Student: The target is the PTS system lactose-specific EIIA component: MTREELELTTIEIVAFAGDARSKYLGALEAANKGDFNKAEELIEEGNECIQEAHKTQTSMIQAEAAGEKIDVGFLVVHAQDHLMTVMLLRDLVKNFINLYKKCN

The starting binder is a nanobody, numbered sequentially along its chain: EVQLLESGGGEVQPGGSLRLSCAASGFTYSRSLMSWYRQAPGKQREWVSHILSASSIIYAESVKGRFTISRDNAKNTLYLQMSSLRAEDTAVYYCARRAEIGGRIILVWGQGTLVTVKP

A model of the two together, with the target as the first chain:
Amino acid sequence: MTREELELTTIEIVAFAGDARSKYLGALEAANKGDFNKAEELIEEGNECIQEAHKTQTSMIQAEAAGEKIDVGFLVVHAQDHLMTVMLLRDLVKNFINLYKKCN
Amino acid sequence: EVQLLESGGGEVQPGGSLRLSCAASGFTYSRSLMSWYRQAPGKQREWVSHILSASSIIYAESVKGRFTISRDNAKNTLYLQMSSLRAEDTAVYYCARRAEIGGRIILVWGQGTLVTVKP
């Protein structure tokens, strides 16, 4: 991969992961206010963002497996950090919603 | 087929403003990260800005506060509003996105639009 291809690919992962994070945090905010229909909509939108980030990550893995050089630097590590943390948030968001339902 | 077409370039005085547009087709525009790059004569192409959504906008330090990237997903159009233009902003401006062809990651570029800031 060229430097520009790697940069844009990793930035795309960060952008999708960031949008997913915003959707999940918005879902928790909506649930805190008792708007559980809105919370579910935002979770679904966040899931779509994570799917796009995963597709982009998969493309990078496939390029490396096909013999392309991937220069792992801080930008690549940053992209992985954003993706891994938002995947954890995704795994927990329903549990937080259920807690809000018990409090309302 | 992915196609990107830039427009809106021209000549301006220092301190002036221009709005660049990029018409996009051949992909799901609303779910794509879009970027602006520029290349001054005799220099390497440099990144200017990218946008995915209102919460996913980043600018190069050299243009921050002067340029605004935006998108209209209904019209499949990317914009770059440039203000407080300087001589060093003279360049061909390109919009770009990542694509996959034959399992390879590539960058797709438009033909570019020339912005000239007169001394």
């Amino acid at each position: 991969m060229t430097r520009e291809e790697l940069e844009l690919t990793t930035i795309e992962i960060v952008a999708f992961a960031g949008d997913a994070r915003s959707k999940y945090l918005g879902a928790l905010e909506a649930a805190n206010k008792g708007d559980f229909n809105k919370a579910e909509e935002l979770i679904e939108e966040g899931n779509e963002c994570i799917q796009e980030a995963h597709k982009t990550q998969t493309s990078m893995i496939q390029a490396e497996a096909a013999g392309e050089k991937i220069d792992v630097g801080f930008l690549v590590v940053h992209a992985q950090d954003h993706l891994m943390t938002v995947m954890l948030l995704r795994d927990l968001v329903k549990n937080f919603i259920n807690l809000y339902k018990k409090c309302n | 087929e992915v196609q990107l077409l830039e427009s809106g370039g021209g000549e301006v005085q220092p301190g002036g403003s221009l709005r660049l547009s990029c018409a996009a087709s051949g992909f799901t525009y609303s779910r794509s990260l879009m970027s602006w790059y520029r290349q001054a004569p005799g220099k390497q192409r440099e990144w200017v800005s990218h946008i995915l959504s209102a919460s996913s906008i980043i600018y190069a330090e050299s243009v921050k506060g002067r340029f605004t990237i935006s998108r209209d997903n209904a019209k499949n159009t990317l914009y770059l509003q440039m203000s407080s233009l300087r001589a060093e902003d003279t360049a061909v401006y390109y919009c770009a996105r990542r694509a996959e062809i034959g399992g390879r990651i590539i960058l797709v570029w438009g033909q570019g639009t020339l912005v000239t800031v007169k001394p």

How does it sit?

Tutor: Mostly against helices, though all structures and binding effects here are computed rather than measured. In CDR1, Leu33 rests on target Leu8, Ile11 and Glu12. In CDR2, His50 meets target Ile11, Leu52 covers target Ala15 and Phe16, and Ser53, Ser55 and Ser56 hydrogen-bond to target Asp19.

In CDR3, Arg98 lies against target Thr9, forms a salt bridge with target Glu12 and hydrogen-bonds to target Thr56. Binder Glu100 bonds to target Ser59, and binder Arg104 pairs with target Glu68. Binder Ile105 nestles among target Met1, Ser59 and Met60, and binder Leu107 among target Glu4, Glu5 and Leu8.

Student: Say we put L33I, I105L and I106V into the binder. Gain, loss, or no real change?

Tutor: A large predicted loss, with no reliable placement on the target. The mutations look conservative, but two alter the branching of side chains that pack at the interface. Shape may matter, though no single mutation can be blamed.

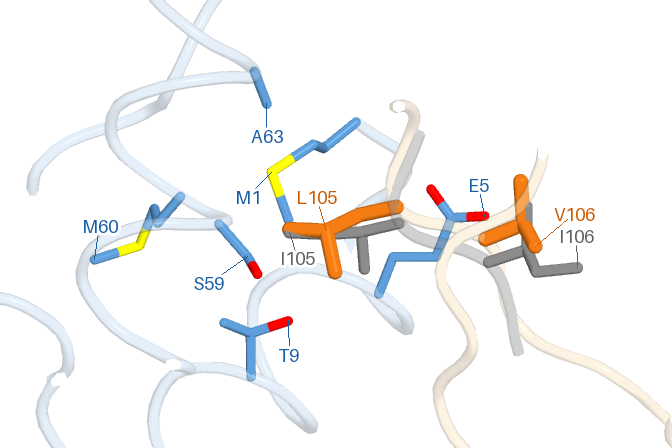
I105L and I106V near target Met1, Glu5, Ser59 and Met60, with old side chains gray, new ones orange and target residues blue. Dashes in these pictures mark polar contacts in a single prediction; a bond that most other predictions lack is treated as absent in the text.

Student: Does I105L alone retain, exceed or fall short of the starting design's binding?

Tutor: It is predicted to fall short, and its pose is uncertain. Leucine matches isoleucine in size but branches farther from the backbone, so it may fit less well against target Met1, Ser59 and Met60.

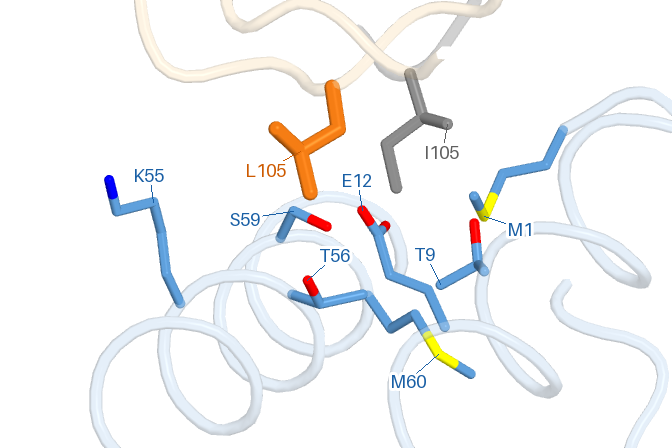
I105L beside target Met1, Ser59 and Met60.

Student: Does L107Y strengthen or weaken the complex?

Tutor: Neither, by prediction. Tyrosine keeps leucine's contact with target Leu8 and trades packing on target Glu4 and Glu5 for a hydrogen bond to target Glu12. The binder shifts: its Arg98 gains a salt bridge to target Glu52 but nears the like-charged target Lys55, and its Ser56 and Glu100 lose their hydrogen bonds. These changes perhaps cancel, and the start remains the working design.

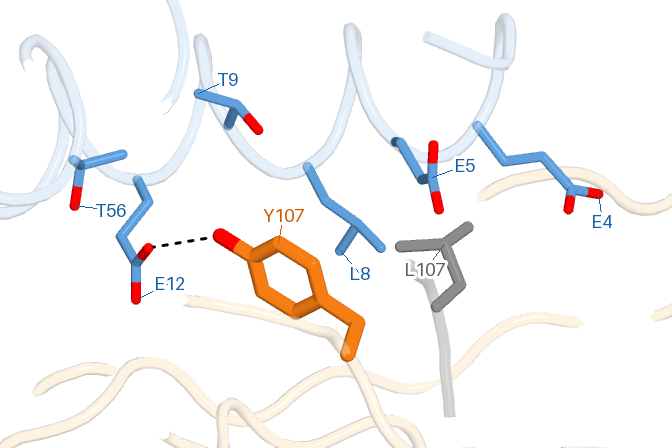
L107Y with target Glu4, Glu5, Leu8 and Glu12.

Student: Suppose we introduce R104Y. Is that a gain, a loss, or neither?

Tutor: A large computed loss, leaving no trustworthy pose. Neutral tyrosine cannot replace arginine's salt bridge to target Glu68, which may help anchor this design.

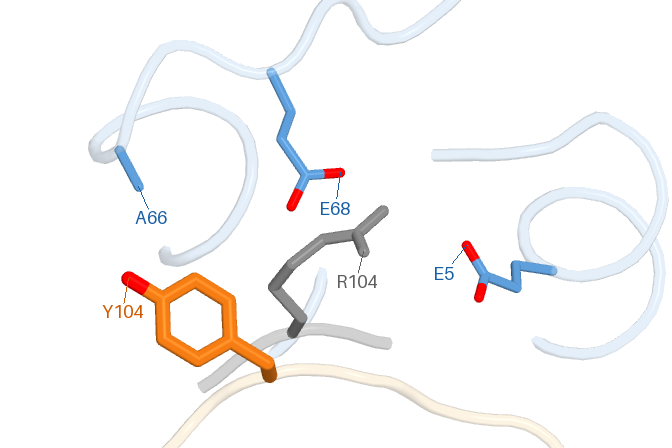
R104Y near target Glu5, Ala66 and Glu68.

Student: How does a mutant with L33F, I105Y and I106M measure up to the working design?

Tutor: Its predicted binding falls short. Aromatic rings replace two aliphatic side chains that lie against the target, so crowding is plausible. Without a dependable structure, that remains a guess.

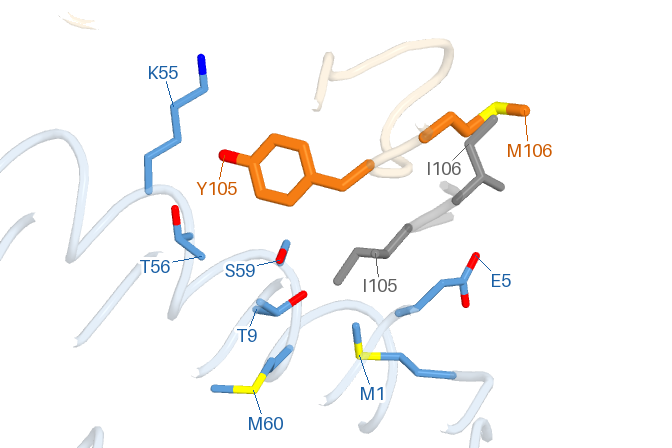
I105Y and I106M near target Met1, Glu5, Ser59 and Met60.

Student: Do S35N, I105L and L107K together strengthen or weaken the complex?

Tutor: They are expected to weaken it, and no clear binding mode emerges. I105L is already unfavorable alone, so we learn little about the others. Lysine might seem suited to target Glu4 and Glu5, but nothing here shows it pairing with them.

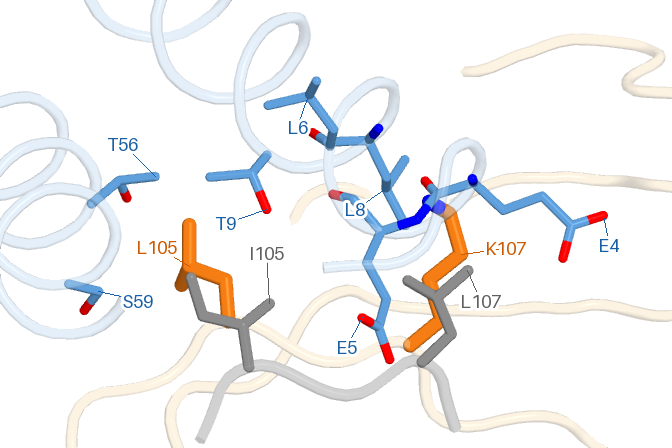
I105L and L107K, laid onto the earlier design's pose, near target Glu4, Glu5, Leu8 and Ser59.

Student: Say we make just L107N. Gain, loss, or little change?

Tutor: A large predicted loss, with the pose unresolved. Leucine and tyrosine both offer a broad nonpolar surface to target Leu8, which the small, polar asparagine probably cannot supply.

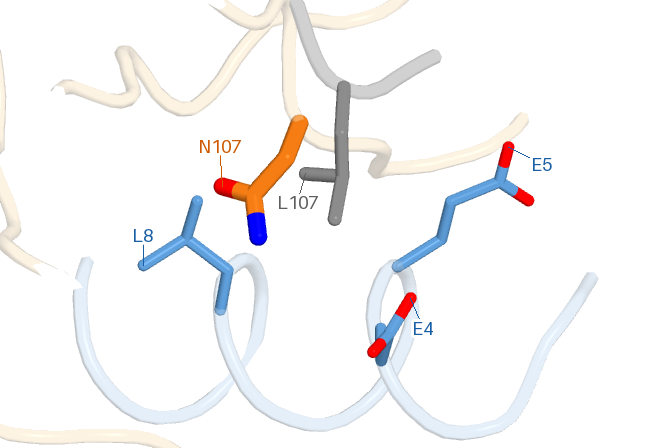
L107N, laid onto the earlier design's pose, beside target Glu4, Glu5 and Leu8.

Student: Does S56W match, exceed or fall short of the working design?

Tutor: It exceeds it in predicted binding. Serine's hydrogen bond to target Asp19 gives way to tryptophan lying across target Ile11, Val14 and Ala15. Binder Ser55 also loses its bond to that aspartate, while binder Trp109 gains contact with target Glu4. Covering a hydrophobic patch seems worth more than those bonds, for which water can compete. S56W joins the working design.

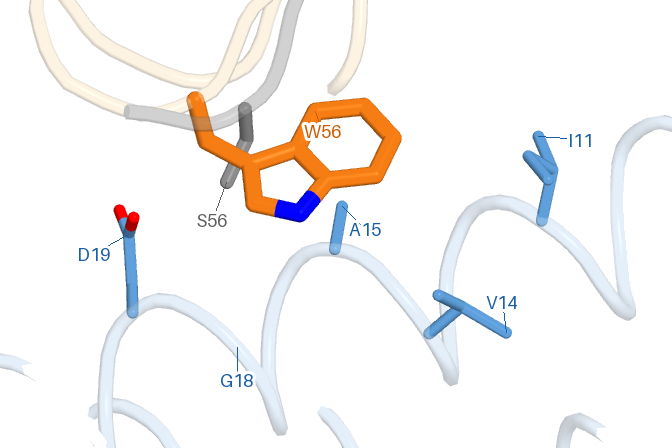
S56W with target Ile11, Val14, Ala15 and Asp19.

Student: Does W56R then tighten or loosen the complex?

Tutor: The prediction is that it loosens it. Arginine forms a salt bridge with target Asp19 and hydrogen-bonds to target Ser22 and the backbone of target Gly18, but it abandons target Ile11 and Val14. As with serine, polar contacts apparently cannot match covering that patch.

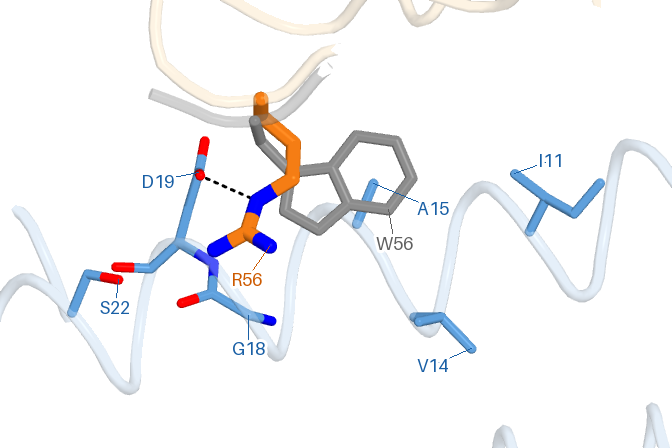
W56R among target Ile11, Val14, Gly18, Asp19 and Ser22.

Student: What if we combine L33I, W56S and I106V: gain, loss, or no change?

Tutor: A large computed loss, without a convincing pose. Returning to serine removes tryptophan's packing, which likely contributes. L33I and I106V again appear in a poor mutant, but neither is tested alone.

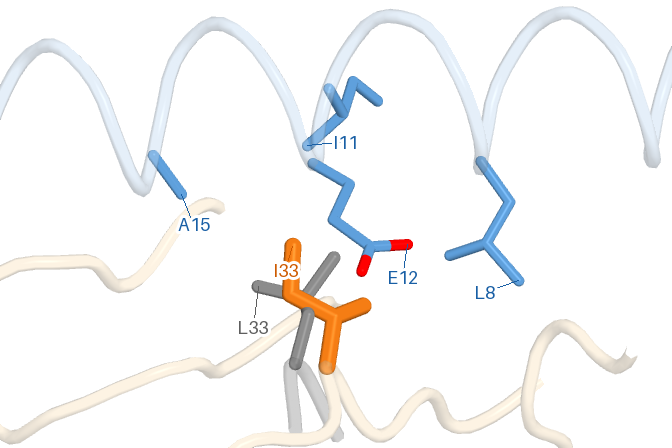
L33I beside target Leu8, Ile11, Glu12 and Ala15.

Student: With binder Trp56 present, does R104Y retain, exceed or fall short of the working design's binding?

Tutor: It is predicted to fall short, though less severely than before. Here arginine only grazes target Glu5 and Glu68, and tyrosine only grazes the latter, so the contacts don't explain the drop.

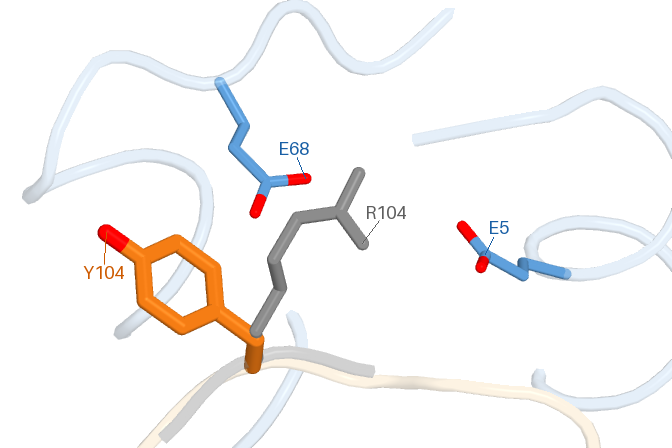
R104Y near target Glu5 and Glu68.

Student: Does R98S strengthen or weaken the complex?

Tutor: It weakens the modelled complex greatly. Serine still hydrogen-bonds to target Glu12, but the salt bridge goes, along with contacts to target Thr9 and Thr56. Binder Leu33 also leaves target Ile11, and binder Ile105 trades target Met1 and Ser59 for target Leu8. Arginine's charge and reach may hold the surrounding interface together.

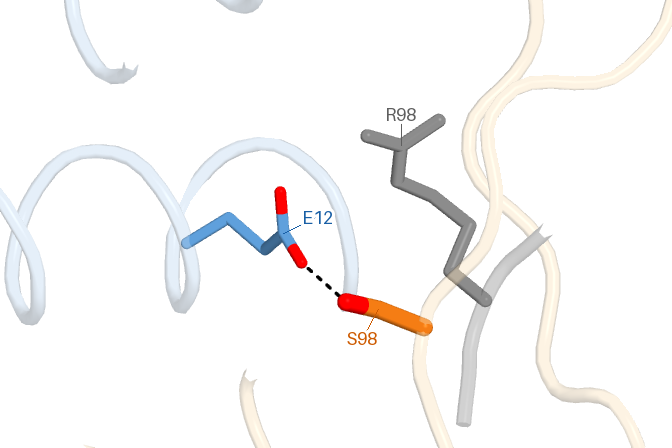
R98S at target Glu12, with the old binder laid onto the new pose.

Student: And R98E: gain, loss, or no real change?

Tutor: A large predicted loss, with no settled placement. Glutamate would put a negative charge beside target Glu12, presumably turning attraction into repulsion.

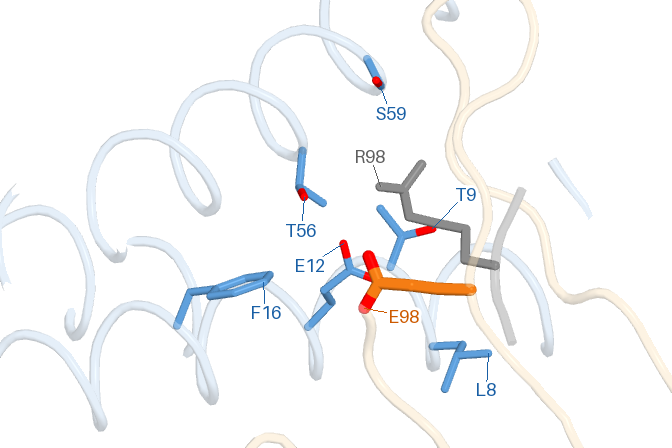
R98E, laid onto the earlier design's pose, near target Thr9, Glu12 and Thr56.

Student: How does I105L compare now that the working design carries Trp56?

Tutor: Its computed binding again falls short. Leucine keeps target Met1 and Ser59 but misses target Met60. Binder Arg98 gains contact with target Leu8 while losing its bond to target Thr56, and binder Trp109 comes off target Glu4. That supports the idea that isoleucine's shape matters here.

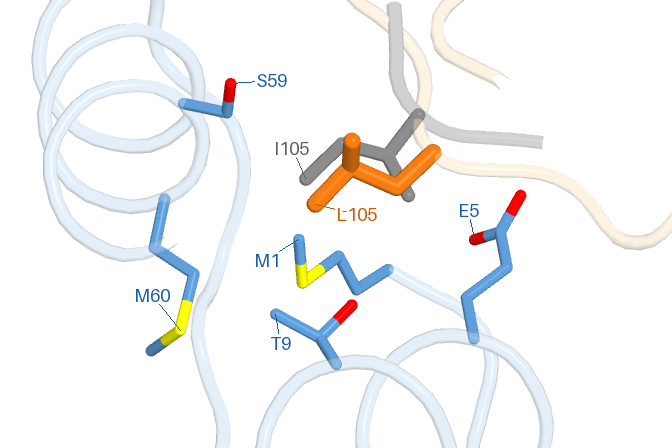
I105L with target Met1, Ser59 and Met60.

Student: Do E100D, G103R and I106T strengthen or weaken the complex?

Tutor: They are predicted to strengthen it. The shorter aspartate keeps the hydrogen bond to target Ser59, and threonine, like isoleucine, only brushes target Glu5. Where glycine had no lasting contact, arginine lies against target Gln62 and Ala66. That added surface is a plausible cause, but the mutations aren't separated. All three enter the working design.

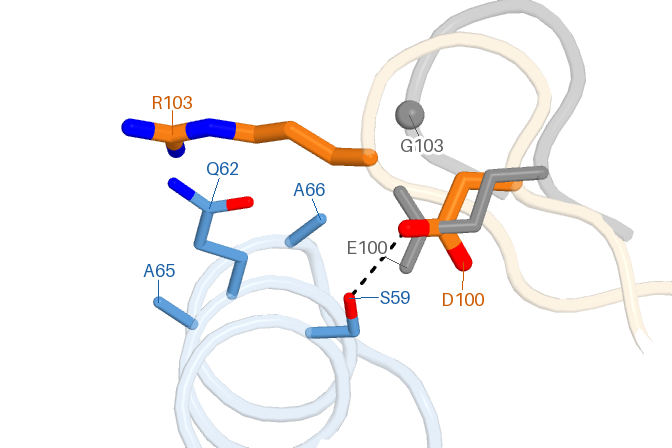
G103R and E100D near target Ser59, Gln62 and Ala66.

Student: Say we add W56M, R98N and L107Y. Gain, loss, or neither?

Tutor: A large expected loss, and the binder cannot be placed with confidence. The mutant gives up both the ring over target Ile11, Val14 and Ala15 and the charge facing target Glu12. Earlier mutants suggest that both matter, though their shares here are unknown.

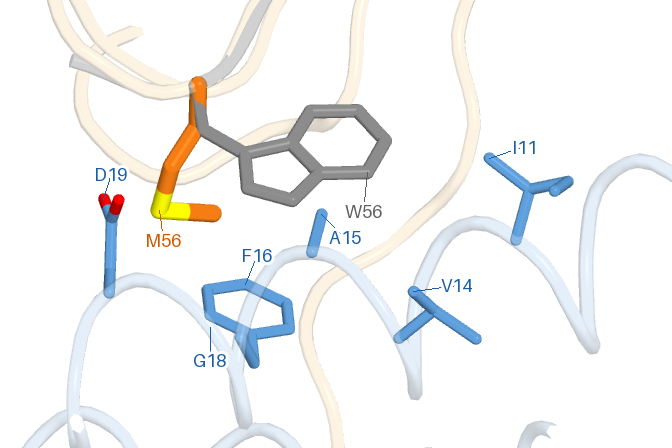
W56M, laid onto the earlier design's pose, by target Ile11, Val14 and Ala15.

Student: Does L107I retain, exceed or fall short of the working design's binding?

Tutor: It exceeds it in the prediction, and is carried forward. Isoleucine touches target Glu4, Glu5 and Leu8 just as leucine does, so the local contacts don't explain the gain. Elsewhere, binder Arg31 gains a salt bridge to target Glu48 and binder Arg98 reaches target Leu8, perhaps through a subtle change in seating.

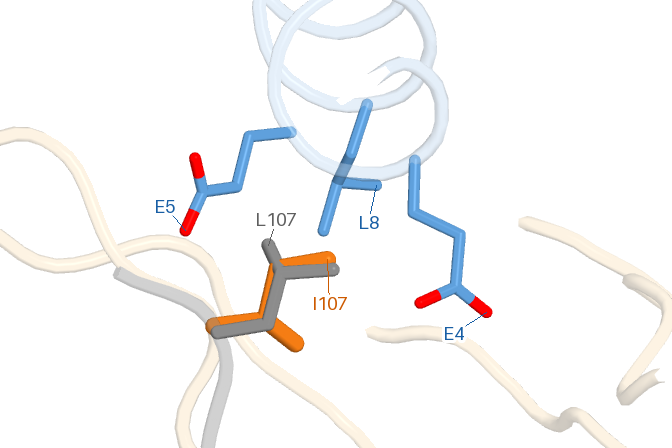
L107I against target Glu4, Glu5 and Leu8.

Student: Is the complex stronger or weaker with R31Y, S55P and R98Y?

Tutor: Much weaker, as computed, with no credible pose. Binder Arg31 pairs with target Glu48 and Glu52, and binder Arg98 with target Glu12; tyrosines can form none of those salt bridges. Proline might also distort CDR2, but the effects can't be untangled.

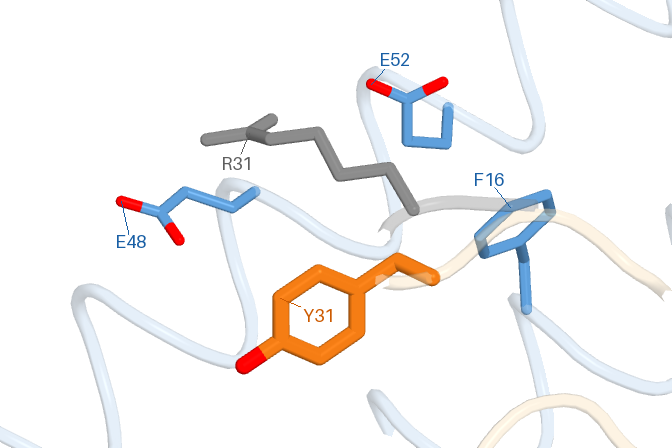
R31Y, laid onto the earlier design's pose, near target Phe16, Glu48 and Glu52.

Student: Suppose we introduce H50V, R103Y and R104N. Gain, loss, or no real change?

Tutor: A large predicted loss. Valine preserves histidine's contact with target Ile11. Tyrosine loses binder Arg103's backbone-to-backbone hydrogen bond with target Ala63 and its packing on target Ala66, while asparagine loses the salt bridge to target Glu68. Farther off, binder Arg31 releases target Glu48 and binder Ser53 releases target Asp19. The damage may therefore be spread across the interface.

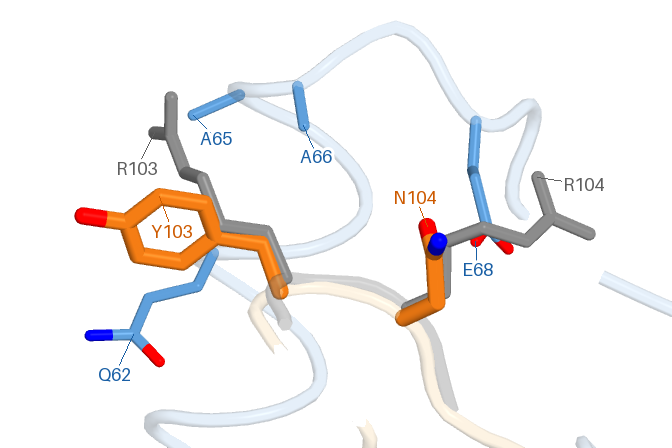
R103Y and R104N near target Gln62, Ala66 and Glu68.

Student: Which design comes out best overall?

Tutor: The one carrying S56W, E100D, G103R, I106T and L107I. It has a confidently modelled interface and is predicted to bind far better than the start.

Its sequence is: EVQLLESGGGEVQPGGSLRLSCAASGFTYSRSLMSWYRQAPGKQREWVSHILSASWIIYAESVKGRFTISRDNAKNTLYLQMSSLRAEDTAVYYCARRADIGRRITIVWGQGTLVTVKP

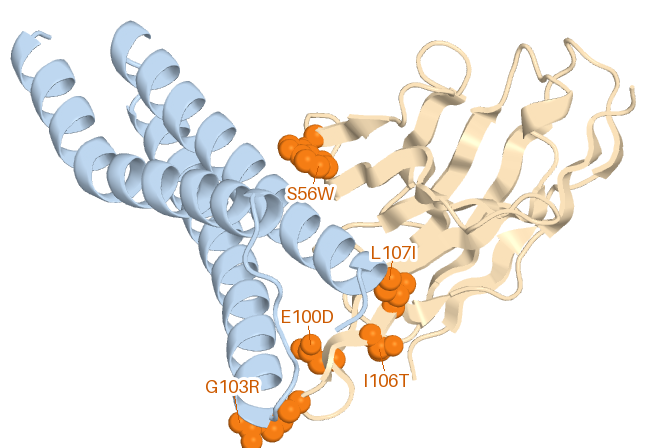
The whole final complex, with the target pale blue, the binder pale orange and side chains that differ from the start as orange spheres.

Student: So what does this target want from a binder?

Tutor: The predictions favor well-fitted hydrophobic packing combined with positive charges facing the target's glutamates. For packing, they prefer tryptophan at binder position 56, over target Ile11, Val14 and Ala15. They also prefer isoleucine to leucine at binder positions 105, by target Met1 and Met60, and 107, by target Leu8.

For charge, single mutants support binder Arg98 facing target Glu12 and binder Arg104 near target Glu68. Binder Arg31, opposite target Glu48 and Glu52, also looks useful, as does the set of binder Asp100, Arg103 and Thr106, but that evidence comes from combined mutations.

The predictions argue against removing those arginines, placing an acid opposite target Glu12, trading the tryptophan's packing for polar contacts, or putting a small polar side chain at binder position 107. Even a swap between leucine and isoleucine deserves checking, since it can move predicted binding either way.